# Mutating a minibinder against a bacterial GFA family protein

The binder covers a largely hydrophobic stretch of β-strands on a bacterial GFA family protein, together with neighbouring loops that mix nonpolar, polar and charged side chains. It has 64 residues and meets this surface with helix 1, helix 3 and a C-terminal tail.

Target sequence: MTRFAHCCCGSLRVKATGEPAFVAACHCMECQRRTGSPFGVSTYFPKEQVHIEGPSKVYMRGSDSGRKIEFHFCPDCGSTVFWYAEGLPDMVGIAFGAFADPAMPRPTLSVWETTRHPWVTFDHELNGFTVQPNIDDLDLERPTHGAANDRSSTA

Starting binder: SKEQALLNRFITFHISQMKSPRTRRLARRGIRRKGPKTVFEALIILMRAVEANNGKDAGVFDFF

Folding the sequences together gives this model.
């Protein structure tokens, strides 16, 4: 099966062949900020299953591990469409919503449950994990790290 | 196969990033016992090993 994702204006485009390796709902604060939504949903595909066209700019997000995520967003409309994570070097992350397809495979994994909004629930079975630091280590009044200087790149 | 190579690289990489010997031991035991066939199945096993060691090495899953 072949699926297509793109930014809001259509300039940054992704062709994904086959099924994703997994689909995750992530409740961490960085995913909430990045998406402007109560949680993010990400799809992960082996790099060889993904073809990317069009211009992008890069936002480099750091992490406590010292590893980075290279987020690509459309320079015209601002939509983040895909990313490369140093913690998943063989994969491409693609924003679930960039497919805009109600037939997309639903999440099978829910991570960072410690910062999940209590009114957010799923009506199907998921593998749920806290994964990240204890809630006691979170400072909910202050920004999390991860902002990096983003000079732009083309895809 | 390409799928088996990807699975093996995924497992080897993430176990190598675990600093706690106990987390690595739990992770290897889980992989051996369950025999995962996909990256998703392996990911679940590794995340459960981290949880079983009180969240030590949770930072290896920093790609979400």

All structures and binding changes here are computed predictions, not measurements. Each candidate is made from, and compared with, the best design so far, called the parent.

## F13L/R48Q/F63L

With F13L/R48Q/F63L, the complex is predicted to form less readily, so the parent stays. In the tail, L63 keeps the backbone hydrogen bond to target Y44 but no longer reaches target F22. Q48, on helix 3, loses the hydrogen bond to target N127, and L13, on helix 1, trades target P89 for R67. Any of these shorter side chains could be responsible.

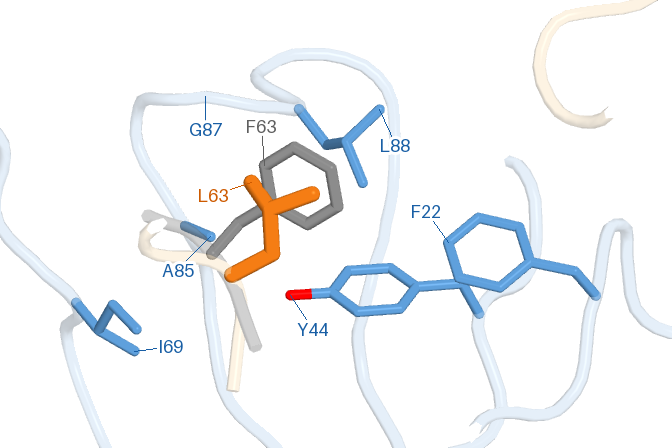
F63L near target F22, Y44 and L88, with the old side chain gray, the new one orange and target residues blue. Each close-up shows one of several predicted models, with close polar atoms joined by dashes; the text counts only contacts that most of the models share.

## F13Y/F40L

Once F13Y/F40L is made, the modelled interaction is strengthened, and this candidate becomes the parent. On helix 3, L40 retains target F22 and T108 and adds L109, while Y13 still lies against target G87. Leucine may fit these strands more comfortably than a ring, although the two mutations cannot be separated.

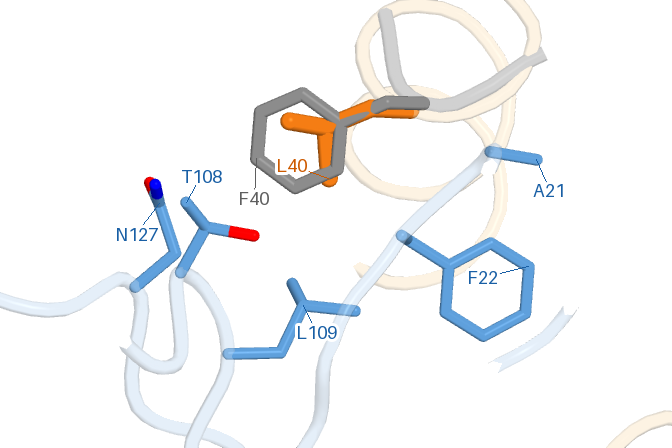
F40L beside target F22, T108 and L109.

## L43F/F64L

Predicted affinity after L43F/F64L is reduced, and the pair is dropped. On helix 3, F43 meets target F22 and L109 just as leucine did. The terminal residue changes more: F64 rests against target F22, A24, C26 and V111, whereas L64 keeps only V111 and shifts toward target Y44 and W112. Leaving that hydrophobic patch seems the likelier cost.

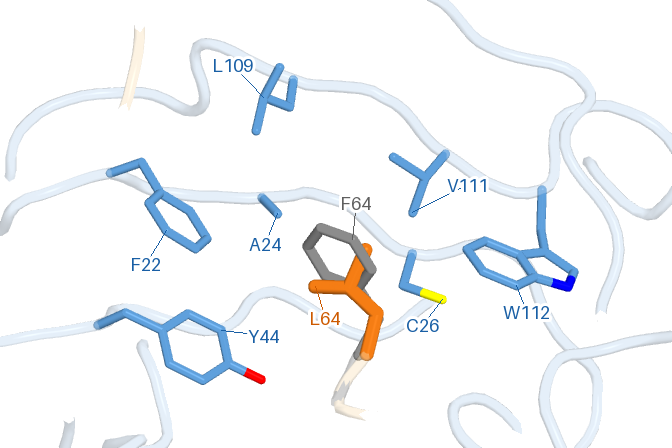
F64L among target F22, A24, C26, Y44, V111 and W112.

## L6F/H14I/L46I

Against the parent, L6F/H14I/L46I ranks higher for predicted binding, and all three mutations are carried forward. On helix 1, F6 presents a larger nonpolar face to the same target residues, P46, D90 and M91, and binder F10 now reaches M91 too. I14 gives up histidine's hydrogen bond to the target G87 backbone, while binder position 46 makes no lasting contact before or after. Better packing along helix 1 may outweigh the lost bond.

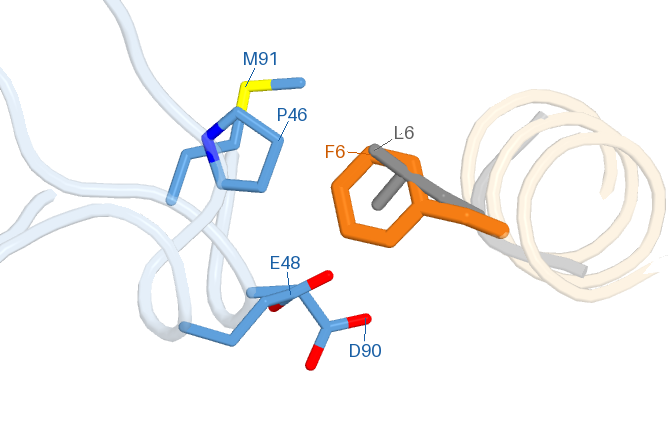
L6F beside target P46, D90 and M91.

## R9K/M47F/F63H

With R9K/M47F/F63H in place, the design is expected to bind far worse and is discarded. K9 preserves the salt bridge to target D90, and F47 adds target V111 to methionine's contacts. H63, however, abandons target F22, Y44, G87 and L88 for I69 and loses its backbone hydrogen bond. The polar imidazole is probably a poor substitute for a phenyl ring here.

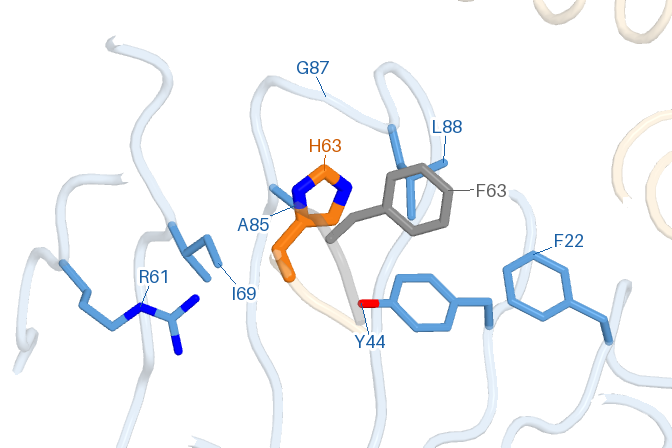
F63H with target F22, Y44, I69 and L88.

## I44Q/F64L

With I44Q/F64L, the modelled complex forms less readily, and the parent stands. On helix 3, Q44 exchanges target N127 for F129 and sets a polar amide beside target L109. L64 again holds target V111 but loses F22, A24 and C26, along with L109, suggesting that leucine cannot span the surface the ring covers.

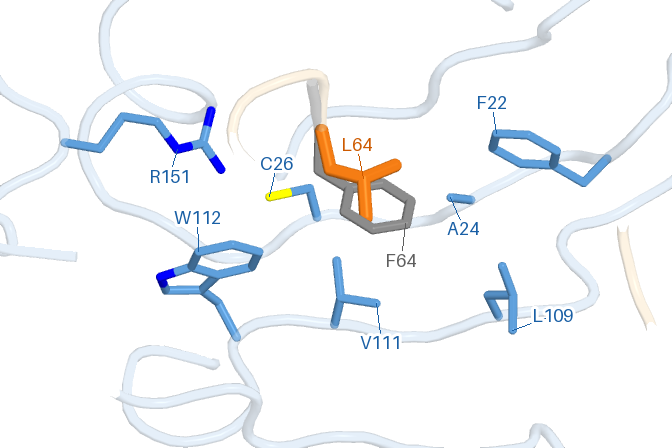
F64L with target F22, A24, C26, V111 and R151.

## A58E

Once A58E is made, the predicted interaction is undermined, so alanine stays. This binder loop residue nestles against target V131, Q132 and P133, whereas glutamate finds no stable partner. A long, charged side chain presumably does not suit a close approach that accommodates a methyl group.

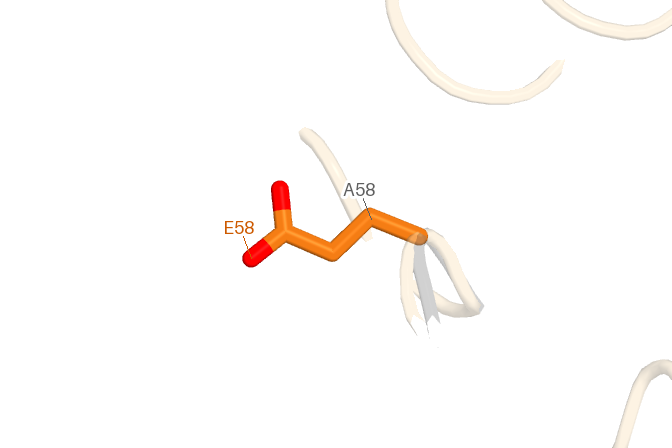
A58E, with the old binder laid onto the new pose and no target residue near enough to draw.

## I14M/L43A

Computed affinity after I14M/L43A is sharply reduced, and neither mutation is kept. M14, like isoleucine, only grazes target G87 and L88. A43 loses leucine's hold on target F22 and L109, and binder D62 loses its salt bridge to target R67. Shortening residue 43 probably leaves a gap in the hydrophobic interface.

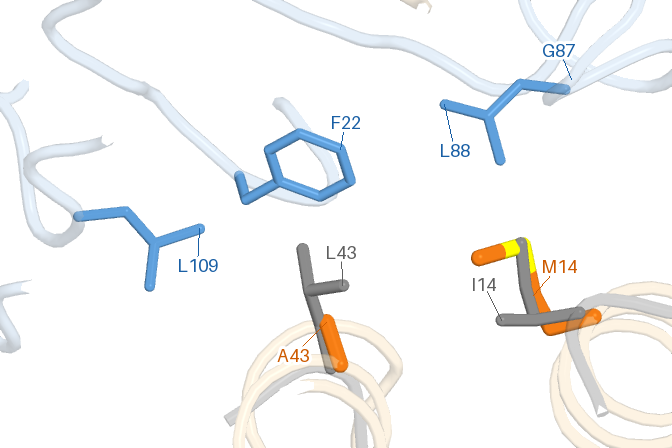
I14M and L43A with target F22, G87, L88 and L109.

## Q17E/F63M

Compared with the parent, Q17E/F63M ranks lower for predicted binding and is set aside. On helix 1, E17 forms a salt bridge with target R67, glutamine's hydrogen-bond partner, but the pose shifts and binder D62 loses its own bridge to that arginine. M63 retains target F22 and L88 and the backbone bond to Y44, yet stops packing against Y44 and G87. Competition between the carboxylates, loss of the ring, or both may be responsible.

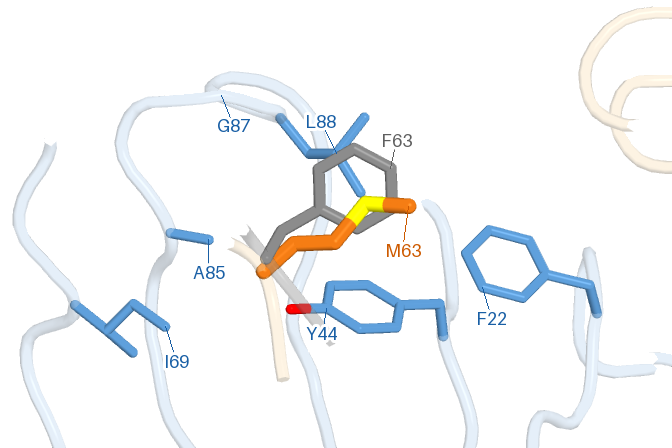
F63M among target F22, Y44, G87 and L88.

## N54I

With N54I in place, the design is expected to bind far worse, so asparagine stays. This binder loop residue only brushes target N134, and isoleucine makes no persistent contact. The contacts do not explain so large an effect. Asparagine may permit a backbone turn that β-branched isoleucine resists.

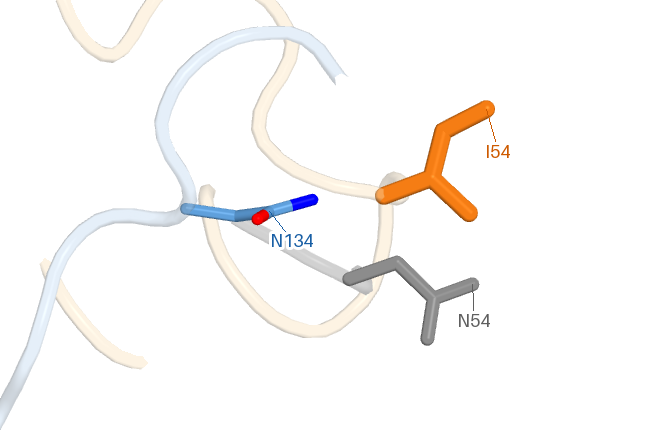
N54I near target N134.

## R48N/F64S

With R48N/F64S, the complex is predicted to form less readily, and the parent is retained. N48 loses arginine's hydrogen bond to the target G128 backbone and scarcely reaches target F129. S64 leaves the hydrophobic patch for target W83 and a backbone hydrogen bond to target R61, which apparently do not make up for the losses.

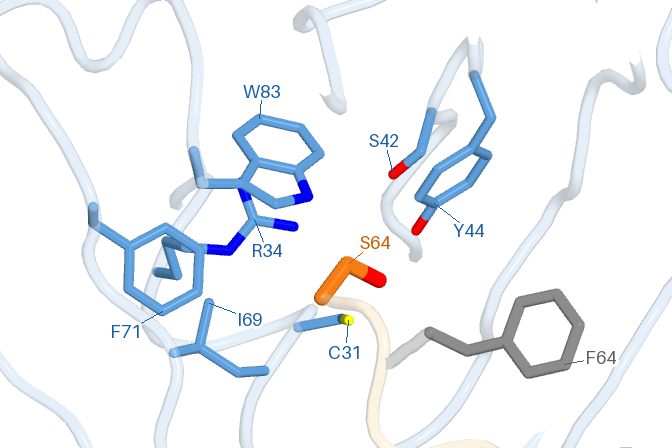
F64S with target S42, Y44, I69 and W83.

## R48P/D62N

Once R48P/D62N is made, the modelled interaction is severely undermined, and the candidate is dropped. In the tail, D62 hydrogen-bonds to target S63 and S65 and pairs with target R67, and neutral N62 loses all of these bonds. P48 still touches target F129 but loses the bond to G128. Both the missing charge and a proline's strain on helix 3 could contribute.

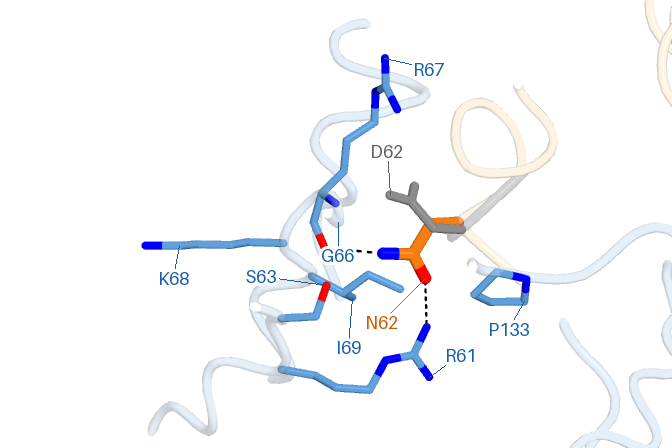
D62N near target R61, S63, R67 and I69.

## F6M/R48E/F64V

Predicted affinity after F6M/R48E/F64V is greatly reduced, leaving the parent unchanged. M6 only skims target P46 and M91, and E48 loses the bond to target G128. V64 relocates to target C31, I69, F71 and W83, while binder F63 lets go of target Y44. The cost may be spread across both helices and the tail.

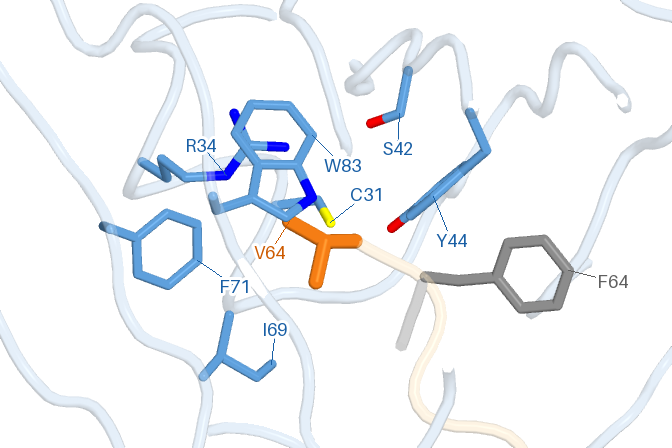
F64V with target C31, I69, F71 and W83.

## F64N

Set against the parent, F64N ranks lower for predicted binding and is not kept. Asparagine makes hydrogen bonds to target S42 and Y44 but retains only C26 from the ring's patch. Binder Q17 and D62 also lose their bonds to target R67. As a lone mutation, this suggests that new polar bonds do not replace the ring's packing.

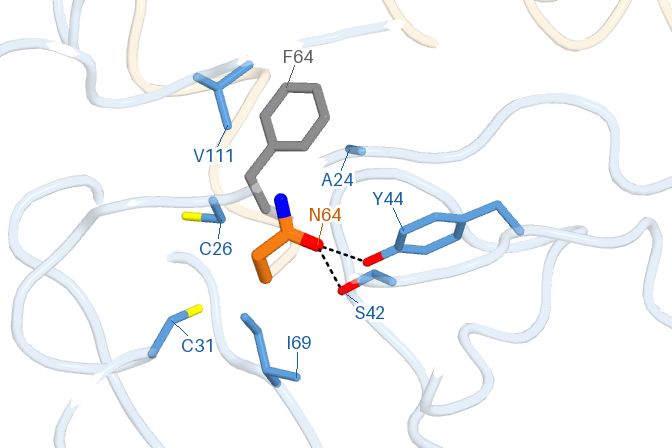
F64N among target A24, C26, S42, Y44 and V111.

## Y13K/K56A

With Y13K/K56A in place, the design is expected to bind about as well as the parent, which stays. K13 loses tyrosine's hydrogen bond to the target E86 backbone but still lies along target G87 and P89, perhaps using its methylene chain in place of the ring. Binder loop position 56 has no sustained contact in either form.

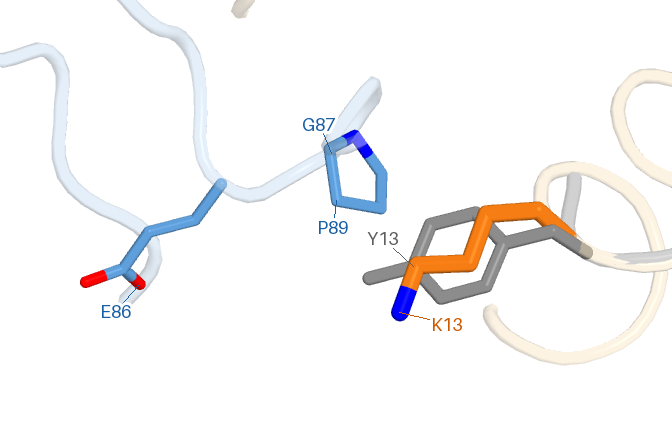
Y13K beside target E86, G87 and P89.

## L40S

With L40S, the complex is predicted to form more readily, and the mutation is kept. Serine gives up target L109 but stays against F22, gaining a hydrogen bond to target T108 and a backbone-to-backbone bond with target A21. Elsewhere, binder Y13 and V60 gain bonds to target R67, while binder R9 loses its salt bridge to target D90. A small polar residue may let helix 3 settle closer to the strand.

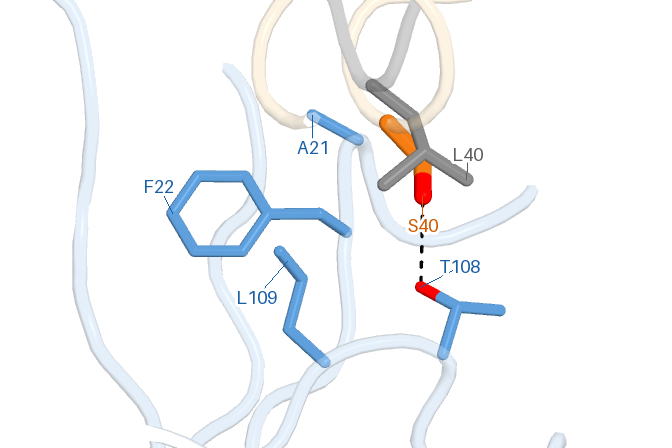
L40S beside target A21, F22, T108 and L109.

## The design with L6F/F13Y/H14I/F40S/L46I

The best design overall carries L6F/F13Y/H14I/F40S/L46I, with position 40 reaching serine by way of leucine. It ranks far above the start for predicted binding, and its interface is modelled with confidence.

Final binder: SKEQAFLNRFITYIISQMKSPRTRRLARRGIRRKGPKTVSEALIIIMRAVEANNGKDAGVFDFF

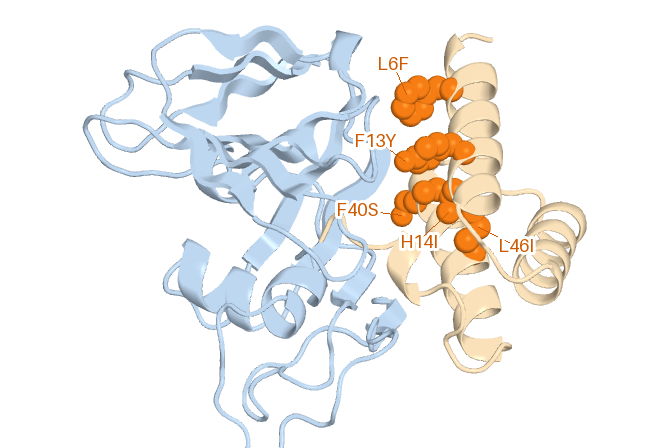
The final complex, with the target pale blue, the binder pale orange and side chains that differ from the start as orange spheres.

## What this target wants from a binder

In the tail, the predictions favor an acid followed by two aromatic rings: D62 facing target S65 and R67, F63 against target F22, Y44 and L88, and F64 over target F22, A24, C26 and V111. Every candidate that altered these ranked lower, although only position 64 was changed alone.

On helix 3, they favor a small hydrogen-bonding residue at 40, near target A21 and T108. Combined mutations also point to leucine at 43 for target F22 and L109, and arginine at 48 for target G128 and F129. On helix 1, the favored design sets F6 and F10 against target M91, while position 13 appears to accept tyrosine or lysine.

The predictions argue against shrinking the tail's rings or making them polar, neutralizing D62, trimming L43, and placing glutamate at 58 or isoleucine at 54 in the binder's loop. They favor added hydrogen bonds where the main hydrophobic packing survives.